Researcher: The target is a HEPN domain-containing protein from Bacteria division TA06: MKIAQILTAHGLDWAHNLAYNSMLQSCLALMQVHGYRTRGPERHKTAIMFAQSVLGEAWKSRLKRLDRIRRRRHRAVYEVAGLVSEQEATDSISLAIEFSSEILR

The starting nanobody, numbered sequentially rather than by an antibody scheme, is: EVQLVESGGGLVQTGGSLRLSCTASGSIADLPALGWYRQVPGTQYELVAGIFFNGIAEYEDSVKGRFTISRDNAKNTLYLQMNSLKPEDTGMYYCAGWSLRERKLSWGQGTQVTVSS

Predicted starting complex, target first:
Amino acid sequence: MKIAQILTAHGLDWAHNLAYNSMLQSCLALMQVHGYRTRGPERHKTAIMFAQSVLGEAWKSRLKRLDRIRRRRHRAVYEVAGLVSEQEATDSISLAIEFSSEILR
Amino acid sequence: EVQLVESGGGLVQTGGSLRLSCTASGSIADLPALGWYRQVPGTQYELVAGIFFNGIAEYEDSVKGRFTISRDNAKNTLYLQMNSLKPEDTGMYYCAGWSLRERKLSWGQGTQVTVSS
């Protein structure tokens, strides 16, 4: 595998992961604004469920997409470079922009 | 096509500091995800740090507390502040950016960081 191909595969994975982590931090911030904190190995799941419980219908689809990404990460399917496509990385980044811009409005 | 250019690498003693800079041919505001990769001789490429356009950052565990990633859209520059450098930080450091518009990852040619004992 050429160096350019290796860097590209790792780049798709990290862009996807960075977008995902940004969305999780938005959900955690939402919890803190409502006076709650979470800890432990399930804290990400709890943060998404909290957001689902306090946000309205306009957020239902976006939070479902975020939870799907969370569940996929638990399967260790991202250990191999190239499992994240260009489309998946683009979709994740676009979704994360929506979260960053809109979740606390 | 976005082009990225790194600078700020060099030779430094253990415990020293370096600040890497990365500029883009366009605006880094159009790159919602930016980051730094490195290759330590004889190892795989690894993400050192990444930053999203809203300021959310992530770090590889071995650099947490020592390295700080930041972006300054007004100066069109991505930075990596590296403090408390160790010989194991020696490697080639690459700036990388994801263009949402082009749906493409770009990176530079790298800048060498060498930490002597």

What is the site?

Modeller: All structures and binding effects here are computed, not measured. The site is helical. Binder framework residues Y37, Y45, L47 and W107 cover the target's I3 to W14 stretch. CDR2 meets target L18 to Q25 and I93 to S100, CDR3 reaches target L12, A89, T90 and I93, and CDR1 touches target W14 and I93.

Researcher: What do the binder mutations G35N and F52K do?

Modeller: They are predicted to weaken binding greatly. In CDR2, F52 lay against target L18, A19, S22, I93 and A96, while CDR1's G35 grazed target W14. The variant cannot be placed reliably, but lysine plausibly suits that largely nonpolar patch poorly.

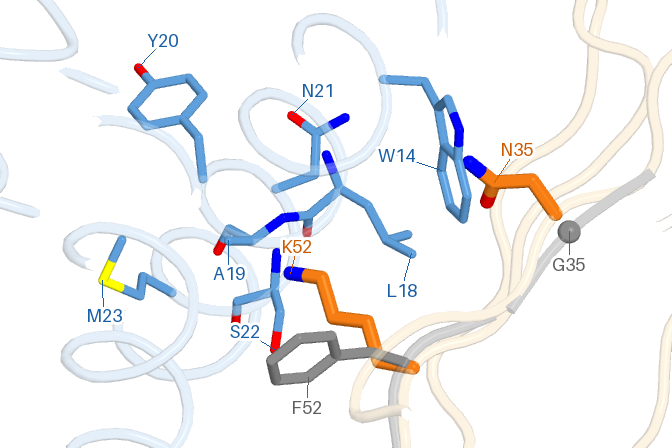
F52K and G35N are laid onto the earlier pose, with old side chains gray, new ones orange, and target residues including W14, L18 and S22 blue. In every panel, a dashed line is a polar contact in that particular model; only those that persist from model to model count as bonds in the text.

Researcher: And I56L with R103Y?

Modeller: Predicted binding is about unchanged, so neither is kept. CDR2 residue 56 shifts from target S22 and Q25 to L18, N21 and S22, while CDR3 residue 103 stays against target T90. Binder N54 loses its hydrogen bond to target S100.

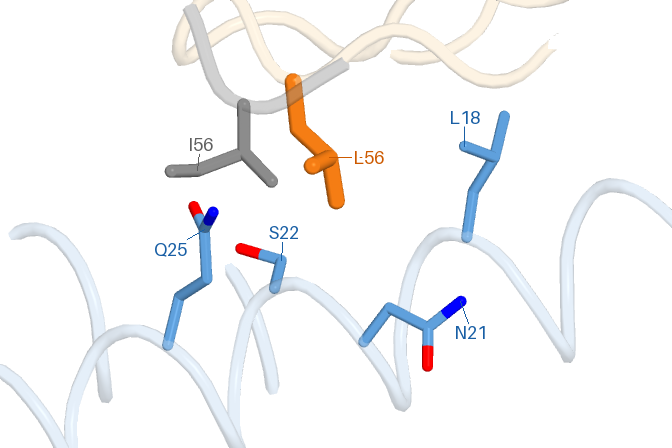
I56L is shown with target L18, N21, S22 and Q25.

Researcher: What about I56V with R103K?

Modeller: This variant is a better predicted binder, and both mutations carry forward. The smaller valine still meets target S22 and Q25, and lysine keeps the positive charge beside target T90. Binder N54 again loses its bond to target S100, so the contacts don't explain the gain.

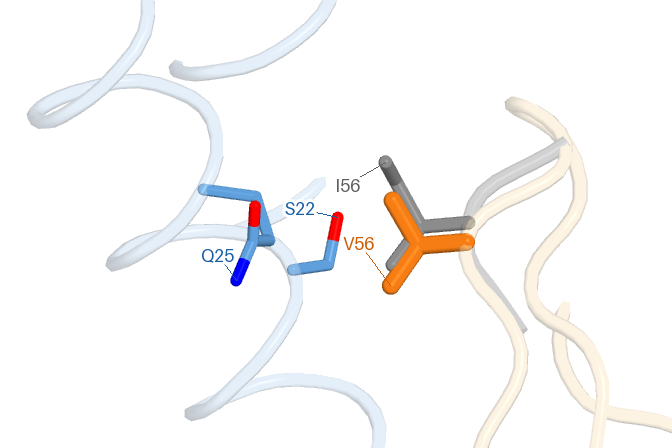
I56V is shown with target S22 and Q25.

Researcher: How about W98Y and K104R in CDR3?

Modeller: They are predicted to strengthen binding and join the best design so far. Y98 keeps the ring contacts with target L12, A89, T90 and I93, adding hydrogen bonds to T90 and the E86 backbone. Binder L100 settles against target T90 and I93. Residue 104 loses its faint touch on target E86, so Y98 seems the likelier contributor, though it isn't isolated.

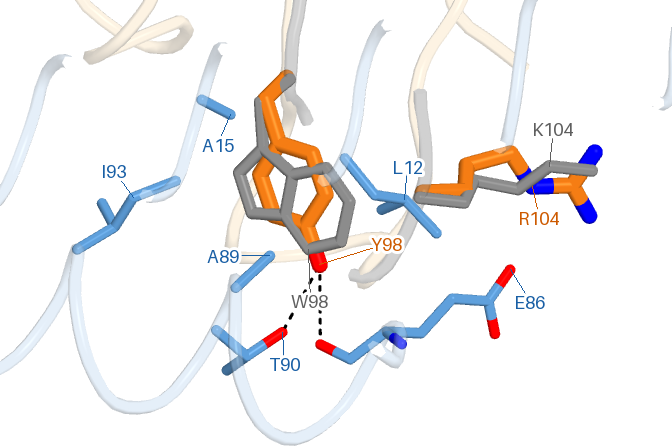
W98Y and K104R are shown with target L12, E86, A89, T90 and I93.

Researcher: What happens with E58M and Y98S?

Modeller: The pair is predicted to diminish binding. In CDR2, M58 adds contact with target W14 and N17 but gives up the hydrogen bond to target N21. Serine loses the packing and hydrogen bonds of Y98, only brushing target I93. Either loss could matter.

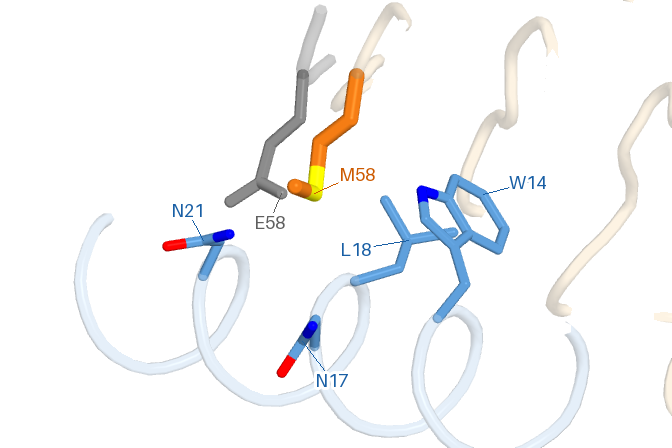
E58M is shown with target W14, N17, L18 and N21.

Researcher: And G50Q with L100S?

Modeller: That variant is far less likely to bind, by the model, and has no dependable placement. CDR2's G50 sat just beside target W14 and L18, where glutamine may crowd the interface. Serine probably cannot replace leucine's nonpolar contact with target T90 and I93.

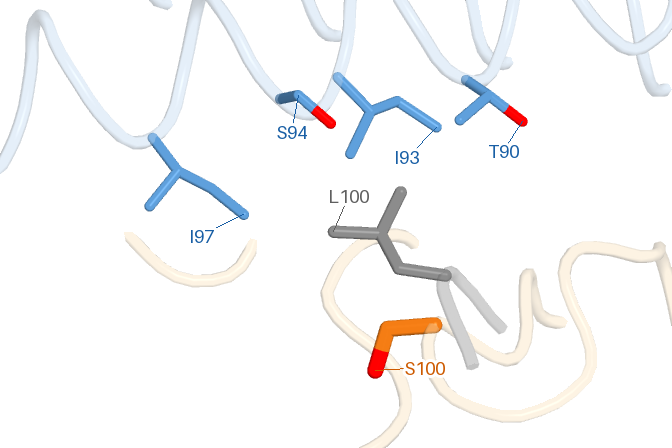
L100S is laid onto the earlier pose beside target T90, I93, S94 and I97.

Researcher: What about E58H with L100W?

Modeller: They are predicted to destabilize the complex severely. H58 loses the hydrogen bond to target N21 and hardly reaches L18. Despite its size, W100 only skims target T90, I93 and S94, suggesting a poorer fit than leucine's.

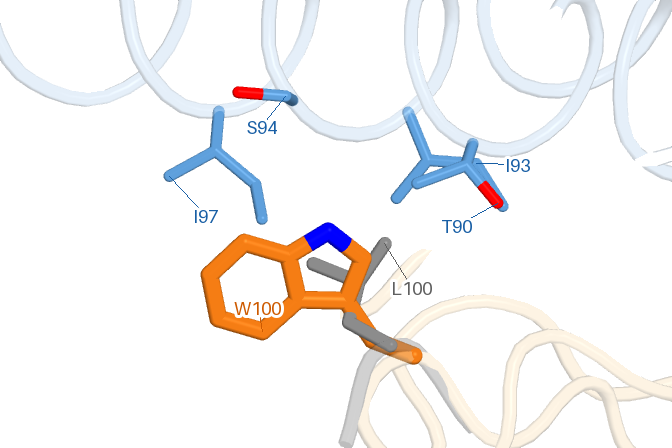
L100W is shown with target T90, I93, S94 and I97.

Researcher: And A33G with L100F?

Modeller: This is a much poorer predicted binder. F100 keeps target T90 and I93 and adds S94, while CDR1 residue 33 loses light touches on target A15 and I93. Binder P32 and F52 both leave target I97, so the cost may lie in shifted neighbouring contacts.

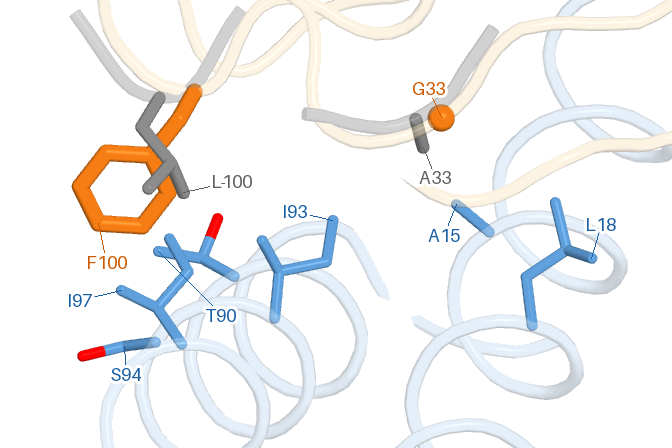
L100F and A33G are shown with target A15, L18, T90, I93 and S94.

Researcher: What do L34M and Y98F do?

Modeller: They are predicted to boost binding, and both are kept. F98 retains the packing against target L12, A89, T90 and I93 without tyrosine's hydrogen bonds, suggesting that the ring matters more than the hydroxyl. CDR1's M34 grazes target W14 as well as L18. Binder Y37 and W107 gain hydrogen bonds to the target's G11 backbone and T8, respectively. Neither mutation can take sole credit.

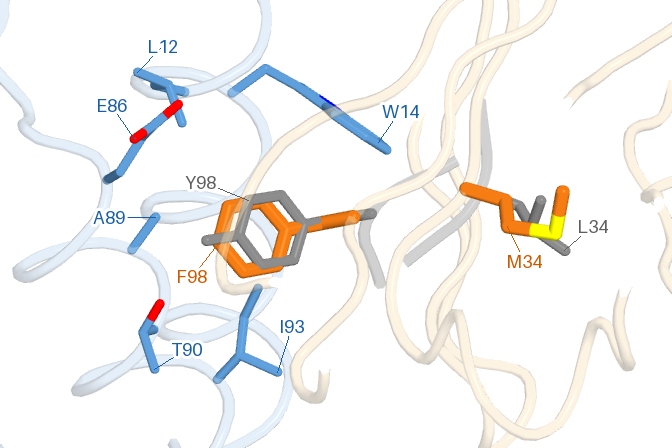
Y98F and L34M are shown with target L12, W14, A89, T90 and I93.

Researcher: How about I51V and F52I in CDR2?

Modeller: Predicted binding holds about level, so the best design so far stays. Residue 51 remains marginal, near target L18. I52 keeps target L18, A19 and S22 but loses I93 and A96. Binder F53 picks up target A96, perhaps compensating.

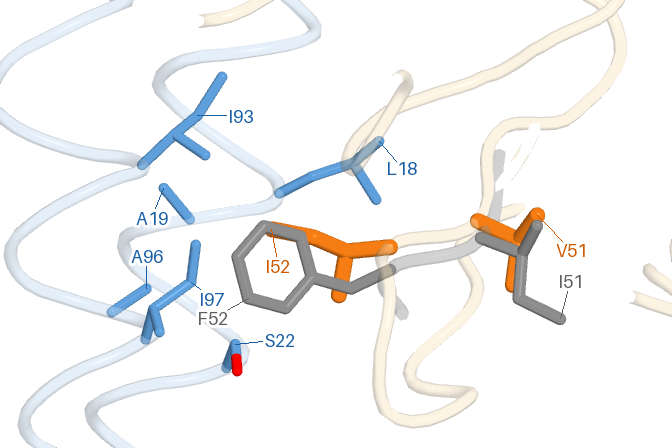
F52I and I51V are shown with target L18, A19, S22, I93 and A96.

Researcher: And I51A with F53W?

Modeller: The variant is about as likely to bind, by the model, and isn't adopted. A51 still only brushes target W14 and L18. W53 stays on target I97 and trades packing against S100 for a hydrogen bond to it.

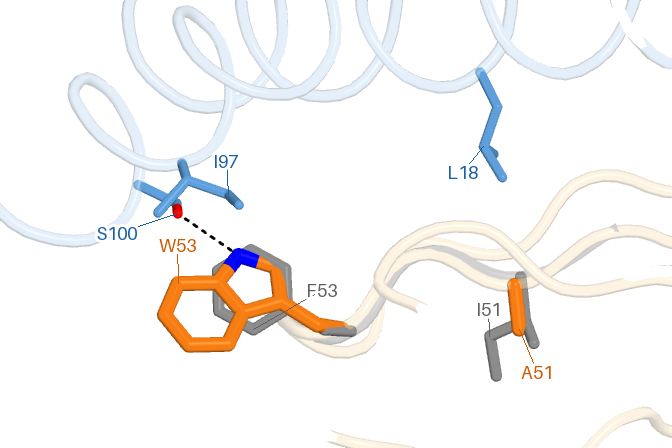
F53W and I51A are shown with target L18, I97 and S100.

Researcher: What about G35R with L100I?

Modeller: Binding is predicted to weaken sharply. Unlike glycine, R35 presses on target W14 and hydrogen-bonds to the H10 backbone, but binder Y37 loses its hold on that histidine, as if displaced. Isoleucine, branched nearer the backbone, keeps target I93 but loses T90.

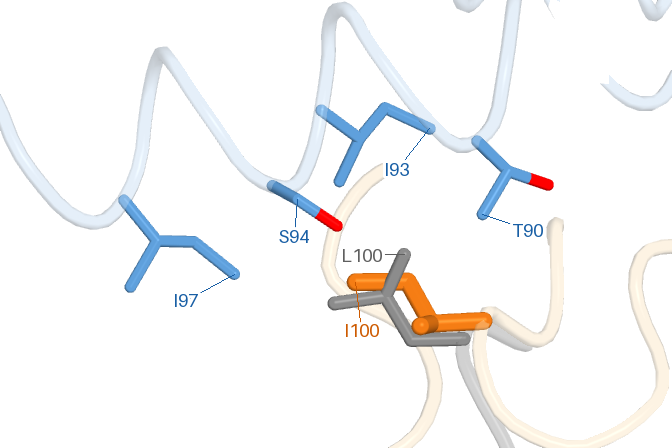
L100I is shown with target T90, I93, S94 and I97.

Researcher: And G35A with G50K?

Modeller: They are predicted to destabilize the complex. Where the glycines made little contact, both side chains now rest on target W14, and K50 on target L18 too. However, binder Y37 and W107 lose their hydrogen bonds to target H10 and T8. Added bulk here may disturb the framework's fit.

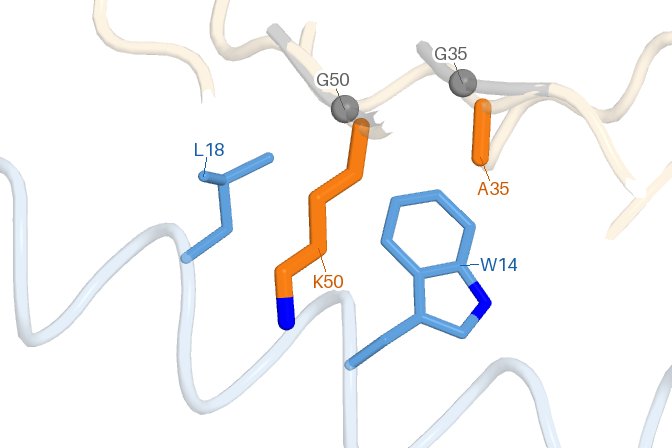
G50K and G35A are shown with target W14 and L18.

Researcher: What happens with N54H and L100R?

Modeller: The result is a poorer predicted binder. CDR2's N54 hydrogen-bonded to target S22 and S100, whereas histidine merely leans on S100. The long, charged R100 meets target I97 instead of T90 and I93. Both losses are plausible causes.

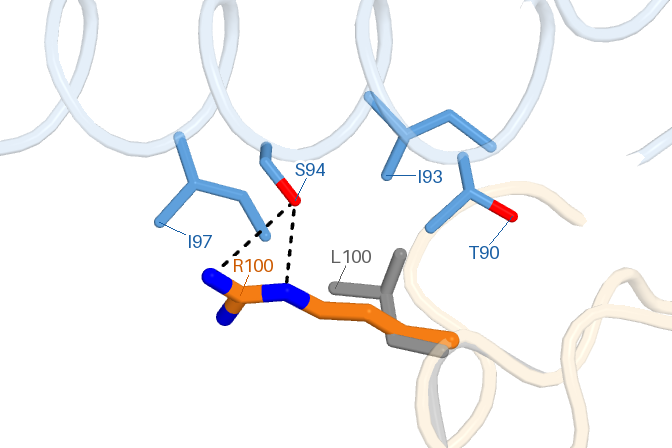
L100R is shown with target T90, I93, S94 and I97.

Researcher: And F52L with N54V?

Modeller: These are predicted to diminish binding. Of the target patch that phenylalanine covered, L52 retains only L18. Valine's side chain cannot hydrogen-bond to target S22 or S100, and it finds no lasting contact.

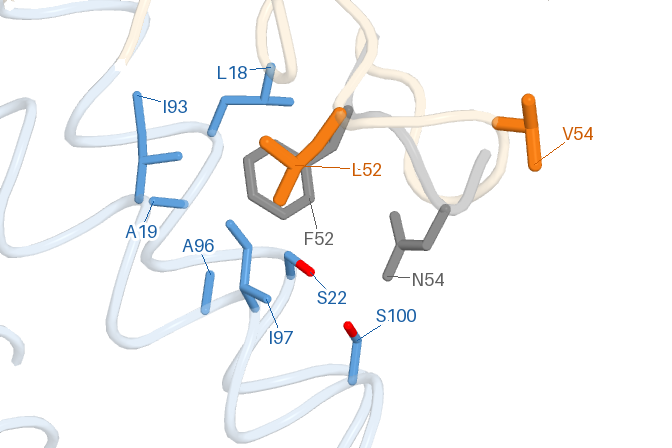
F52L and N54V are shown with target L18, A19, S22, I93, A96 and S100.

Researcher: What about F53S with K103Y?

Modeller: Predicted binding is essentially unchanged, and neither carries forward. Y103 meets target T90 as lysine did. S53 loses target S100 and scarcely reaches I97, suggesting that this ring is dispensable, unless Y103 offsets its loss.

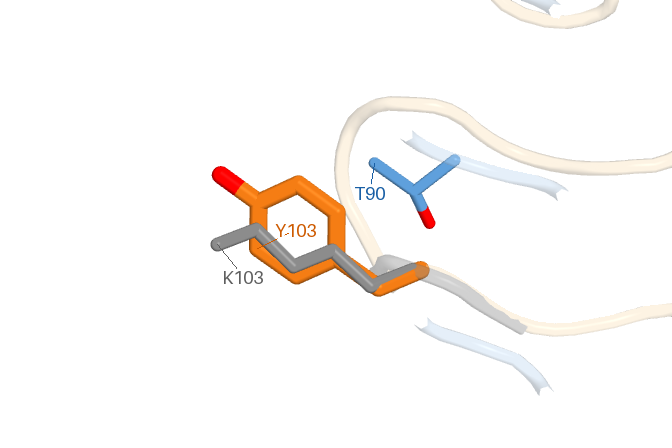
K103Y is shown with target T90.

Researcher: How about F52Y with E58K?

Modeller: The variant is much less likely to bind, by the model. Y52 gains a hydrogen bond to the target's I93 backbone but leaves L18. K58 reverses the charge and loses the bond to target N21, only grazing it and L18.

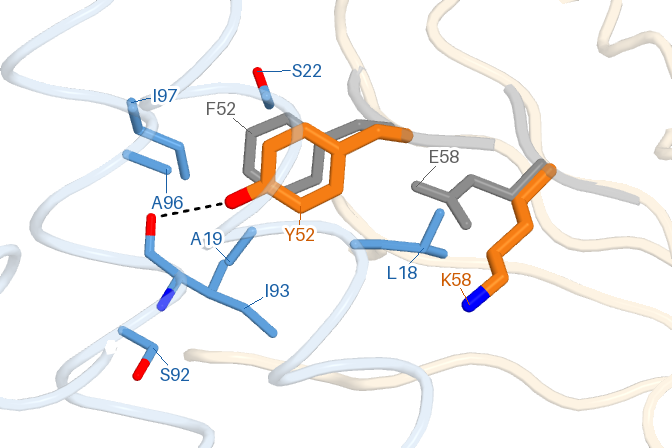
F52Y and E58K are shown with target L18, A19, S22, I93 and A96.

Researcher: And F52Y with E58Y?

Modeller: They too are predicted to weaken binding greatly. Y52 makes the same trade, and Y58 loses target N21 while hardly touching L18. Positive charge at 58 therefore cannot explain both results. Looser contact with target L18 and N21 might, but F52Y is never isolated.

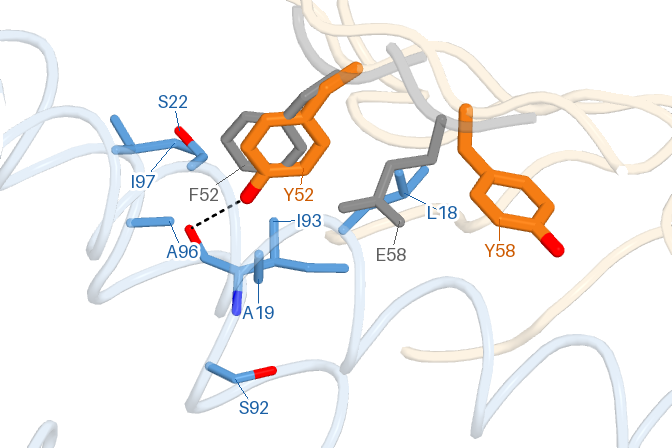
F52Y and E58Y are shown with target L18, A19, S22, I93 and A96.

Researcher: Which design is best overall?

Modeller: The one carrying L34M, I56V, W98F, R103K and K104R is a far better predicted binder than the start, with moderate confidence in its modelled interface. Its sequence is: EVQLVESGGGLVQTGGSLRLSCTASGSIADLPAMGWYRQVPGTQYELVAGIFFNGVAEYEDSVKGRFTISRDNAKNTLYLQMNSLKPEDTGMYYCAGFSLREKRLSWGQGTQVTVSS

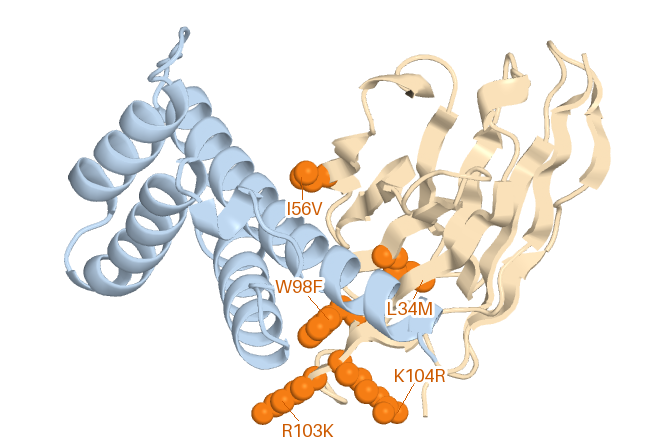
The final complex shows the target in pale blue and the binder in pale orange, with side chains changed from the start as orange spheres.

Researcher: What does this target want from a binder?

Modeller: Mutations came in pairs, so individual preferences are inferred. The predictions favor an aromatic ring at binder 98, with phenylalanine in the best design, against target L12, A89, T90 and I93, and leucine at binder 100 alongside it. Binder 52 suits a nonpolar side chain covering target L18, A19 and S22, either phenylalanine or isoleucine. Binder N54 and E58 supply hydrogen bonds to target S22, S100 and N21, while framework Y37 and W107 hold the target's L7 to G11 stretch.

Binder positions 51, 53 and 103 look more tolerant, and valine is enough at 56. The predictions favor keeping glycine at binder 35 and 50, and avoiding lysine or tyrosine at 52, serine at 98, and replacements at 54, 58 or 100, even when they offer new contacts.